# Fitting a nanobody to the helices of an ORF6C domain

A tyrosine on one of the target's helices sits at the heart of this site, met by aliphatic and aromatic side chains from the binder. The target is an ORF6C domain-containing protein from Cytobacillus praedii, possibly just one domain of it, and the binder is a nanobody.

Target sequence: MVTSTLHPGEQRRIRSCISQRVYELTKNRSNSSEFYKSIHRDLKVKFNVTSYKEIDRRRILVAIKFIESWRP

Starting nanobody: QVQLVESGGGLVQAGGSLRLSCAASGSIADVDILGWYRQAPGKERELVAAIIITGSANYADSVKGRFTISRDNAKNTVYLQMNSLKPEDTAVYYCNFKNFDWDSPDLTVSDYWGKGTPVTVSS

Co-folded model of the target and the binder:
Amino acid sequence: MVTSTLHPGEQRRIRSCISQRVYELTKNRSNSSEFYKSIHRDLKVKFNVTSYKEIDRRRILVAIKFIESWRP
Amino acid sequence: QVQLVESGGGLVQAGGSLRLSCAASGSIADVDILGWYRQAPGKERELVAAIIITGSANYADSVKGRFTISRDNAKNTVYLQMNSLKPEDTAVYYCNFKNFDWDSPDLTVSDYWGKGTPVTVSS
């Protein structure tokens, strides 16, 4: 059985979820870059990966829920 | 290095409209976030509107329903259509492009700003 990591469309979905969540949390404040870095880092820790692209595709909905509930 | 040049600002009466343009020196098709910010005298710079790479647009509450952000990838240009302008919209408007190196361990950010275009809304 071949284990698969996120495909390009799924990678884009993750990036979009991150962007939307950071917008929700920053409410137009100028410091949003630090939030991007933090959520990206926390996602990698949660899934024990060195790149978000390495997340198992079968767990994409778990990743999305993590992003949507993420707080700094 | 990408250069951004804003245009379309000026003096307008309350209730009027303006369309701002931000011309980029390179392709905008793959830019992660395209945005407009503004800074009024004595205030901090604030986000007005942003488009993420997948096309979703986000707006500050103060401009929802009045402003529309859009882009033309063929012209490498981002627009801000500003309708029903109010004196409180008076500010210098800046365009901003953010690219993330999603392959970098710490998400390296490239952050590009225009020089700004002033908008004055008189009552």

Numbering runs sequentially along each chain, without an antibody scheme. All structures and outcomes here are computed, and none has been confirmed by experiment.

That tyrosine is the target's Tyr36, contacted by the binder's Ile33 in CDR1 and Phe100 and Leu107 in CDR3. The binder's Trp102 lies among the target's Arg15, Ile18, His40 and Tyr52, while CDR2 runs along the target's Ser16, Ser19 and Tyr23. Each round mutates the reference, meaning the best design so far.

## CDR3 and the target's lysines

We begin with leucine in place of Asp103, which forms a salt bridge with the target's Lys53. In silico, affinity declines relative to the reference. The variant has no reliable modelled placement on the target. Leucine cannot pair with a positive charge, so the lost bridge is a likely cause.

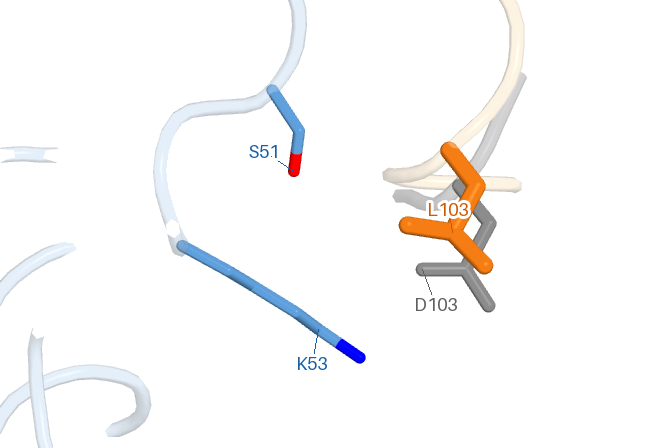
Leucine in place of Asp103 beside the target's Ser51 and Lys53, with the old side chain gray, the new one orange and target residues blue. These views use one predicted model apiece and draw its polar contacts as dashes; the text counts only contacts that most of the models share.

Next comes histidine in place of Lys98, a CDR3 residue with no consistent target contact. With histidine present, predicted binding is diminished. The complex becomes uncertain, and direct contacts do not explain why. Perhaps the lysine helps support the loop.

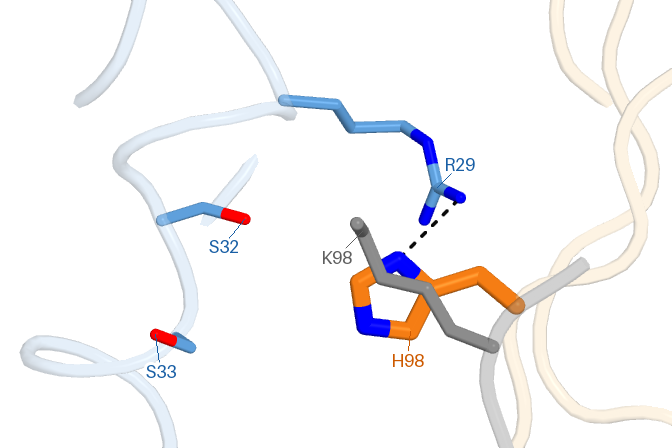
Histidine in place of Lys98, with the target's Arg29, Ser32 and Ser33.

Now consider tyrosine in place of Leu107, which rests against the target's Tyr36, Lys37 and His40. The prediction is a regression from the reference. No trustworthy binding geometry emerges, possibly because a long, flat ring cannot fit a space that suits a branched aliphatic group.

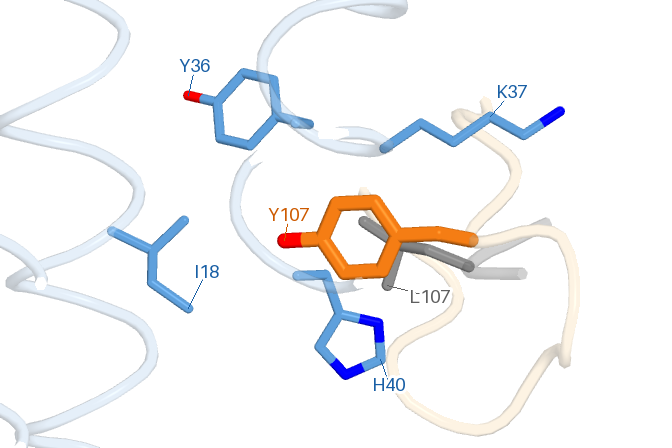
Tyrosine in place of Leu107, with the target's Ile18, Tyr36, Lys37 and His40.

One round pairs glutamate in place of Asp103, the partner of the target's Lys53, with glutamine in place of Pro105, which grazes the target's His40 and Lys44. Predicted binding is essentially unchanged, and the reference stays. Glu103 keeps the salt bridge and adds a hydrogen bond to the target's Ser51, while Gln105 makes a backbone hydrogen bond to Lys44. Set beside the leucine result, this suggests that charge matters more than length at 103, although the paired mutations could mask each other.

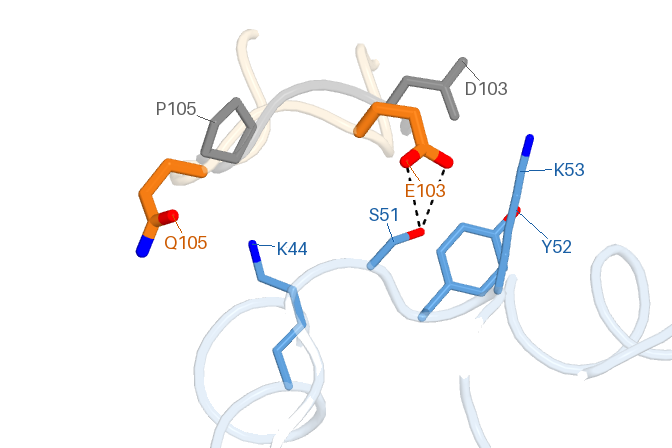
Glutamate in place of Asp103 and glutamine in place of Pro105, with the target's Lys44, Ser51, Tyr52 and Lys53.

Further along CDR3, we put tyrosine in place of Val109, which only brushes the target's Ser33. In silico, affinity is on par with the reference. The ring does settle against Ser33, but a small polar residue probably offers it little surface to bury.

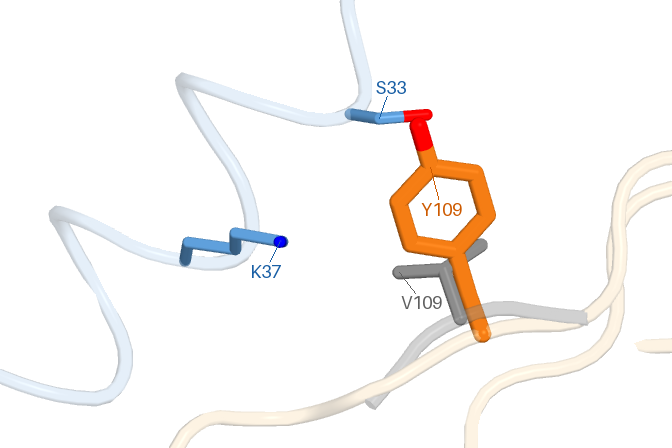
Tyrosine in place of Val109, with the target's Ser33 and Lys37.

Take asparagine in place of Ser104, a residue at the fringe of the target's His40 and Lys44. Binding appears diminished in the prediction, and the binder's placement is uncertain. Such faint original contacts explain little, but the loop may need a small residue here.

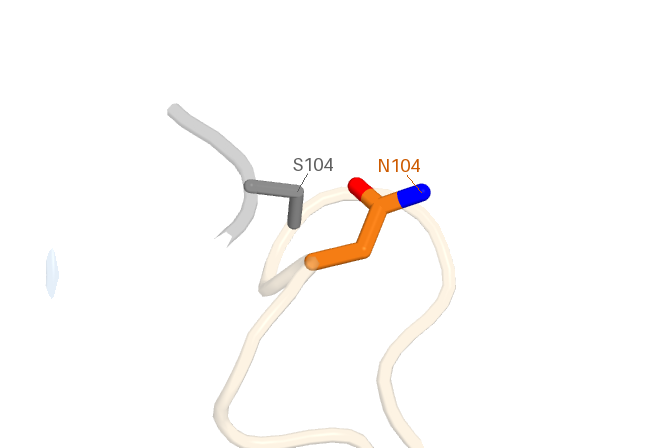
Asparagine in place of Ser104, with no target residue near enough to draw.

Then comes glutamine in place of Asp106, which just reaches the target's Lys37. The computed result is no real change from the reference. Glutamine is equally peripheral, and the framework's Leu47 loses contact with the target's Asn28. Being near a lysine evidently does not make an acidic residue important.

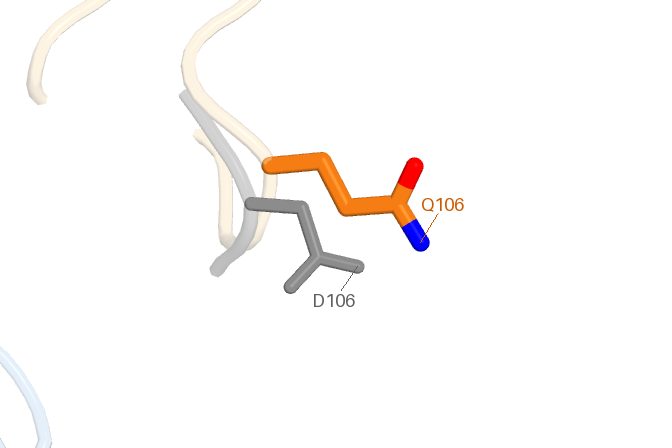
Glutamine in place of Asp106, with no target residue in drawing range.

We next combine methionine in place of Ser104 with glycine in place of Pro105, where both original residues skim the target's His40 and Lys44. Predicted binding weakens, and no dependable complex is found. Methionine adds bulk and glycine loosens the backbone, so either could unsettle the loop.

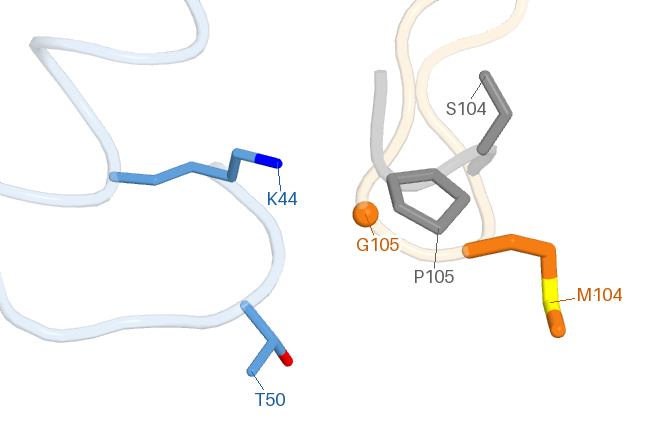
Methionine in place of Ser104 and glycine in place of Pro105, with the target's Lys44 and Thr50.

## The loops around the target's Tyr23 and Tyr36

In CDR2, we try proline in place of Ala57, which has no steady partner on the target. In silico, affinity improves, and this variant becomes the reference. Proline has no steady partner either, yet in CDR3, Asp106 and Leu107 gain backbone hydrogen bonds to the target's Lys37. The effect seems indirect: proline restricts the backbone and may help seat the whole binder.

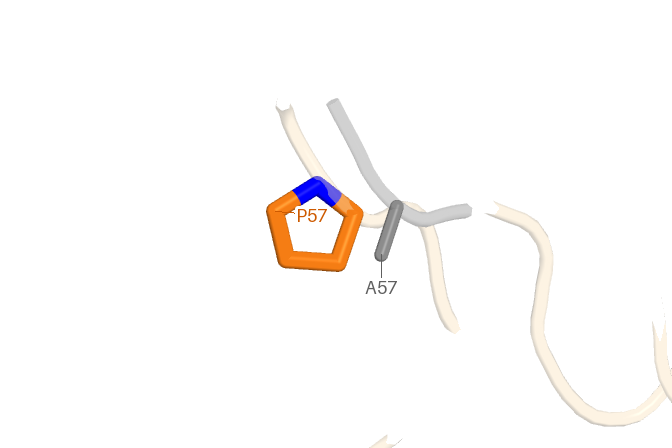
Proline in place of Ala57, with no target residue close enough to show.

The following round brings methionine in place of Leu34, a CDR1 residue without a stable target contact, and tyrosine in place of Phe100, which lies against the target's Tyr36. With both present, predicted binding is greatly enhanced, and the pair is carried forward.

Met34 still makes no regular contact, while Tyr100 reaches the target's Ser33 as well as Tyr36. The binder also shifts. Its Asp30 gains a salt bridge to the target's Arg15, and its Thr54 and Ser56 gain hydrogen bonds to the target's Gln20. In exchange, Leu47 and Asn58 leave the target's Tyr23, and Ile53 leaves the target's Ser16. The new seating plausibly accounts for the gain, but we cannot assign it to either mutation alone.

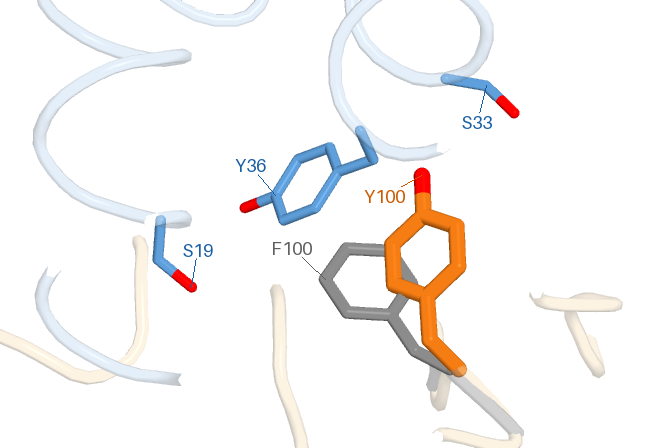
Tyrosine in place of Phe100, with the target's Ser19, Ser33 and Tyr36.

On this reference, we put aspartate in place of Ser104, now only glancing the target's His40. The prediction is a step backward. Aspartate makes the same marginal contact, so contacts do not explain the loss. Every replacement tried at 104 is larger than serine, which fits a preference for small size.

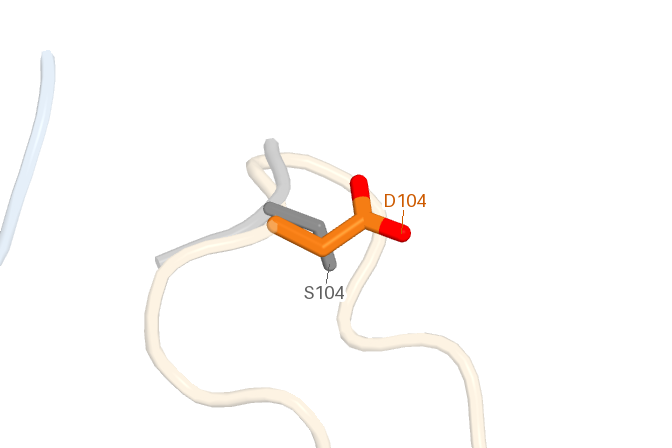
Aspartate in place of Ser104, with no target residue near enough to appear.

Now take phenylalanine in place of Tyr100, which touches the target's Ser33 and Tyr36, together with tyrosine in place of Trp102, which touches the target's Arg15, Ile18, Tyr36, His40 and Tyr52. Predicted binding is greatly weakened. Phe100 loses Ser33, and Tyr102 loses Tyr36 while adding a backbone hydrogen bond to His40. The binder shifts, bringing its Asp32 to Arg15 and Asn58 back to the target's Tyr23. Meanwhile Ser56 and Pro57 release Tyr23, and Thr54 loses its bond to the target's Gln20. Smaller side chains probably fill this area less well, though their shares of the loss cannot be separated.

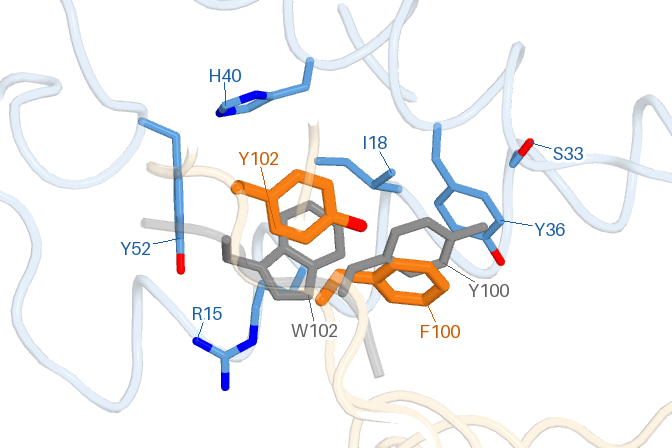
Phenylalanine in place of Tyr100 and tyrosine in place of Trp102, with the target's Arg15, Ile18, Ser33, Tyr36, His40 and Tyr52.

We also try glutamate in place of Asp106, still at the edge of the target's Lys37. In silico, affinity matches the reference. The longer acid gets no firmer hold, so, like the earlier glutamine, it points to a tolerant position.

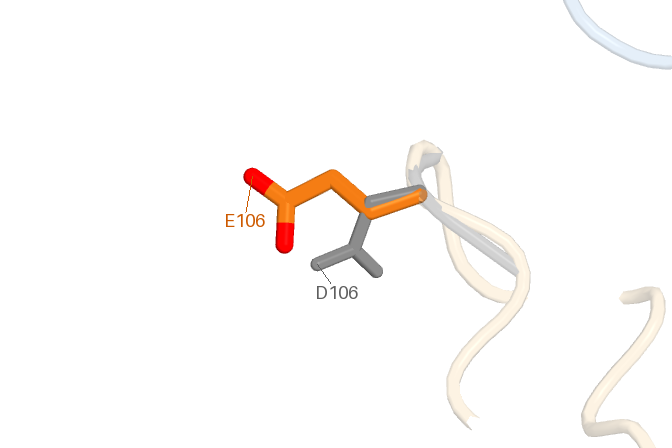
Glutamate in place of Asp106, with no target residue close enough to draw.

## CDR1, CDR2 and the surface from the target's Gln20 to Asn28

Consider leucine in place of Ser56, which hydrogen bonds to the target's Gln20 and leans on its Tyr23. Binding appears unaffected in the prediction, so serine stays. Leucine lies against both residues, but its side chain cannot hydrogen bond, and Thr54 loses its bond to Gln20 too. Nonpolar contact may compensate, which suggests that these bonds are replaceable.

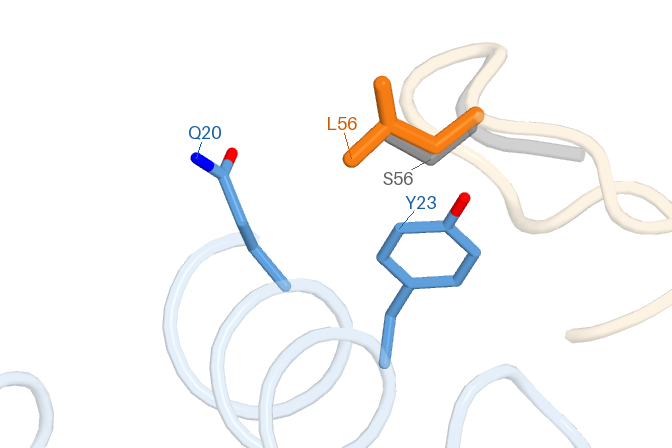
Leucine in place of Ser56, with the target's Gln20 and Tyr23.

In CDR1, we put tryptophan in place of Ile33, a neighbor of the target's Tyr36. The computed result is a large regression. The indole lies against the target's Tyr23 and Asn28 instead. Despite new contacts from the binder's Tyr37, Leu47 and Ile52, it costs Asp30 its bridge to the target's Arg15, Ile52 its hold on Tyr23, and Thr54 its bond to the target's Gln20. Tryptophan is probably too bulky for isoleucine's space.

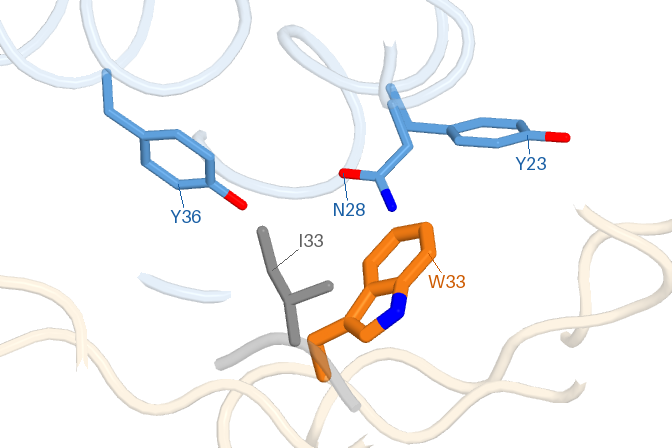
Tryptophan in place of Ile33, with the target's Tyr23, Asn28 and Tyr36.

Next is proline in place of Ile52, a CDR2 residue spanning the target's Ser19, Gln20 and Tyr23. Predicted binding weakens sharply. Proline keeps only a faint touch on Ser19, and the links from Asp30 to the target's Arg15 and from Thr54 to Gln20 disappear. New contacts from the binder's Thr54, Asn58 and Tyr100 do not make up for this. Proline likely lacks the reach to cover the helix and may also distort the backbone.

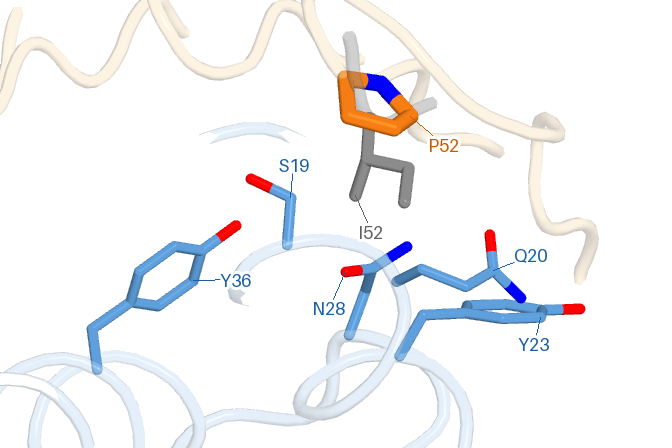
Proline in place of Ile52, with the target's Ser19, Gln20, Tyr23, Asn28 and Tyr36.

Nearby, we try glycine in place of Ala50, whose methyl group meets the target's Asn28. In silico, affinity improves, and glycine is kept. It scarcely contacts Asn28, and the binder's Asn58 loses its contact with the target's Lys27. Lost contacts do not by themselves explain a gain, but removing the methyl may give this target loop more room.

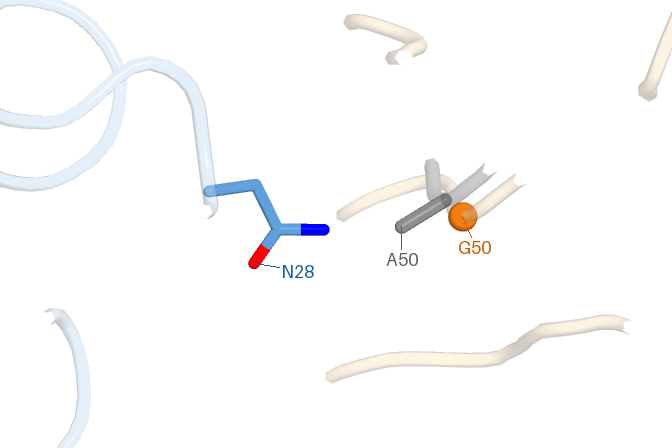
Glycine in place of Ala50, with the target's Asn28.

## The whole interface

This last variant is the best overall, carrying Met34, Gly50, Pro57 and Tyr100. Its modelled interface is confident, and its predicted binding is far better than that of the start.

Final nanobody: QVQLVESGGGLVQAGGSLRLSCAASGSIADVDIMGWYRQAPGKERELVAGIIITGSPNYADSVKGRFTISRDNAKNTVYLQMNSLKPEDTAVYYCNFKNYDWDSPDLTVSDYWGKGTPVTVSS

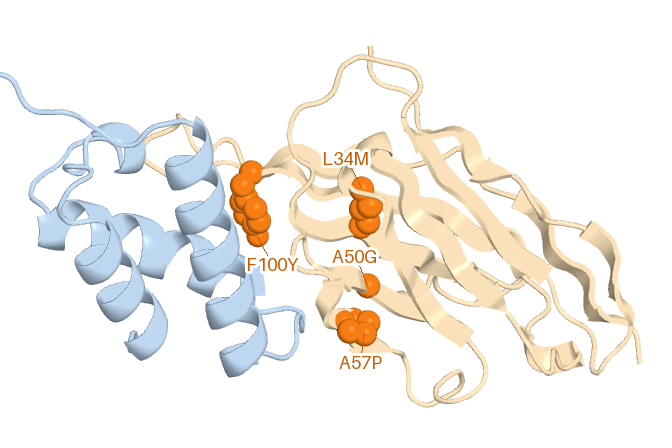
The final complex, with the target pale blue, the binder pale orange and the side chains that differ from the start as orange spheres.

The predictions favor a binder that surrounds the target's Tyr36 with closely fitted side chains: isoleucine at 33, leucine at 107, and the aromatic pair Tyr100 and Trp102, with the tryptophan extending toward the target's Arg15, Ile18, His40 and Tyr52. They favor an acid at 103 facing the target's Lys53, and the preferred model also pairs the binder's Asp30 with Arg15.

In CDR2, they favor isoleucine at 52 across the target's Ser19, Gln20 and Tyr23, proline at 57 making a backbone hydrogen bond to Tyr23, and glycine at 50, leaving space by the target's Asn28 while the binder's Asn58 hydrogen bonds to it. Met34 is supported only in combination with Tyr100. Binder positions 56, 106 and 109 accept the replacements tried, without predicted benefit.

The predictions argue against large rings at 33 or 107, proline at 52, histidine at 98, removing the charge at 103, enlarging Ser104, or shrinking the aromatics at 100 and 102 together.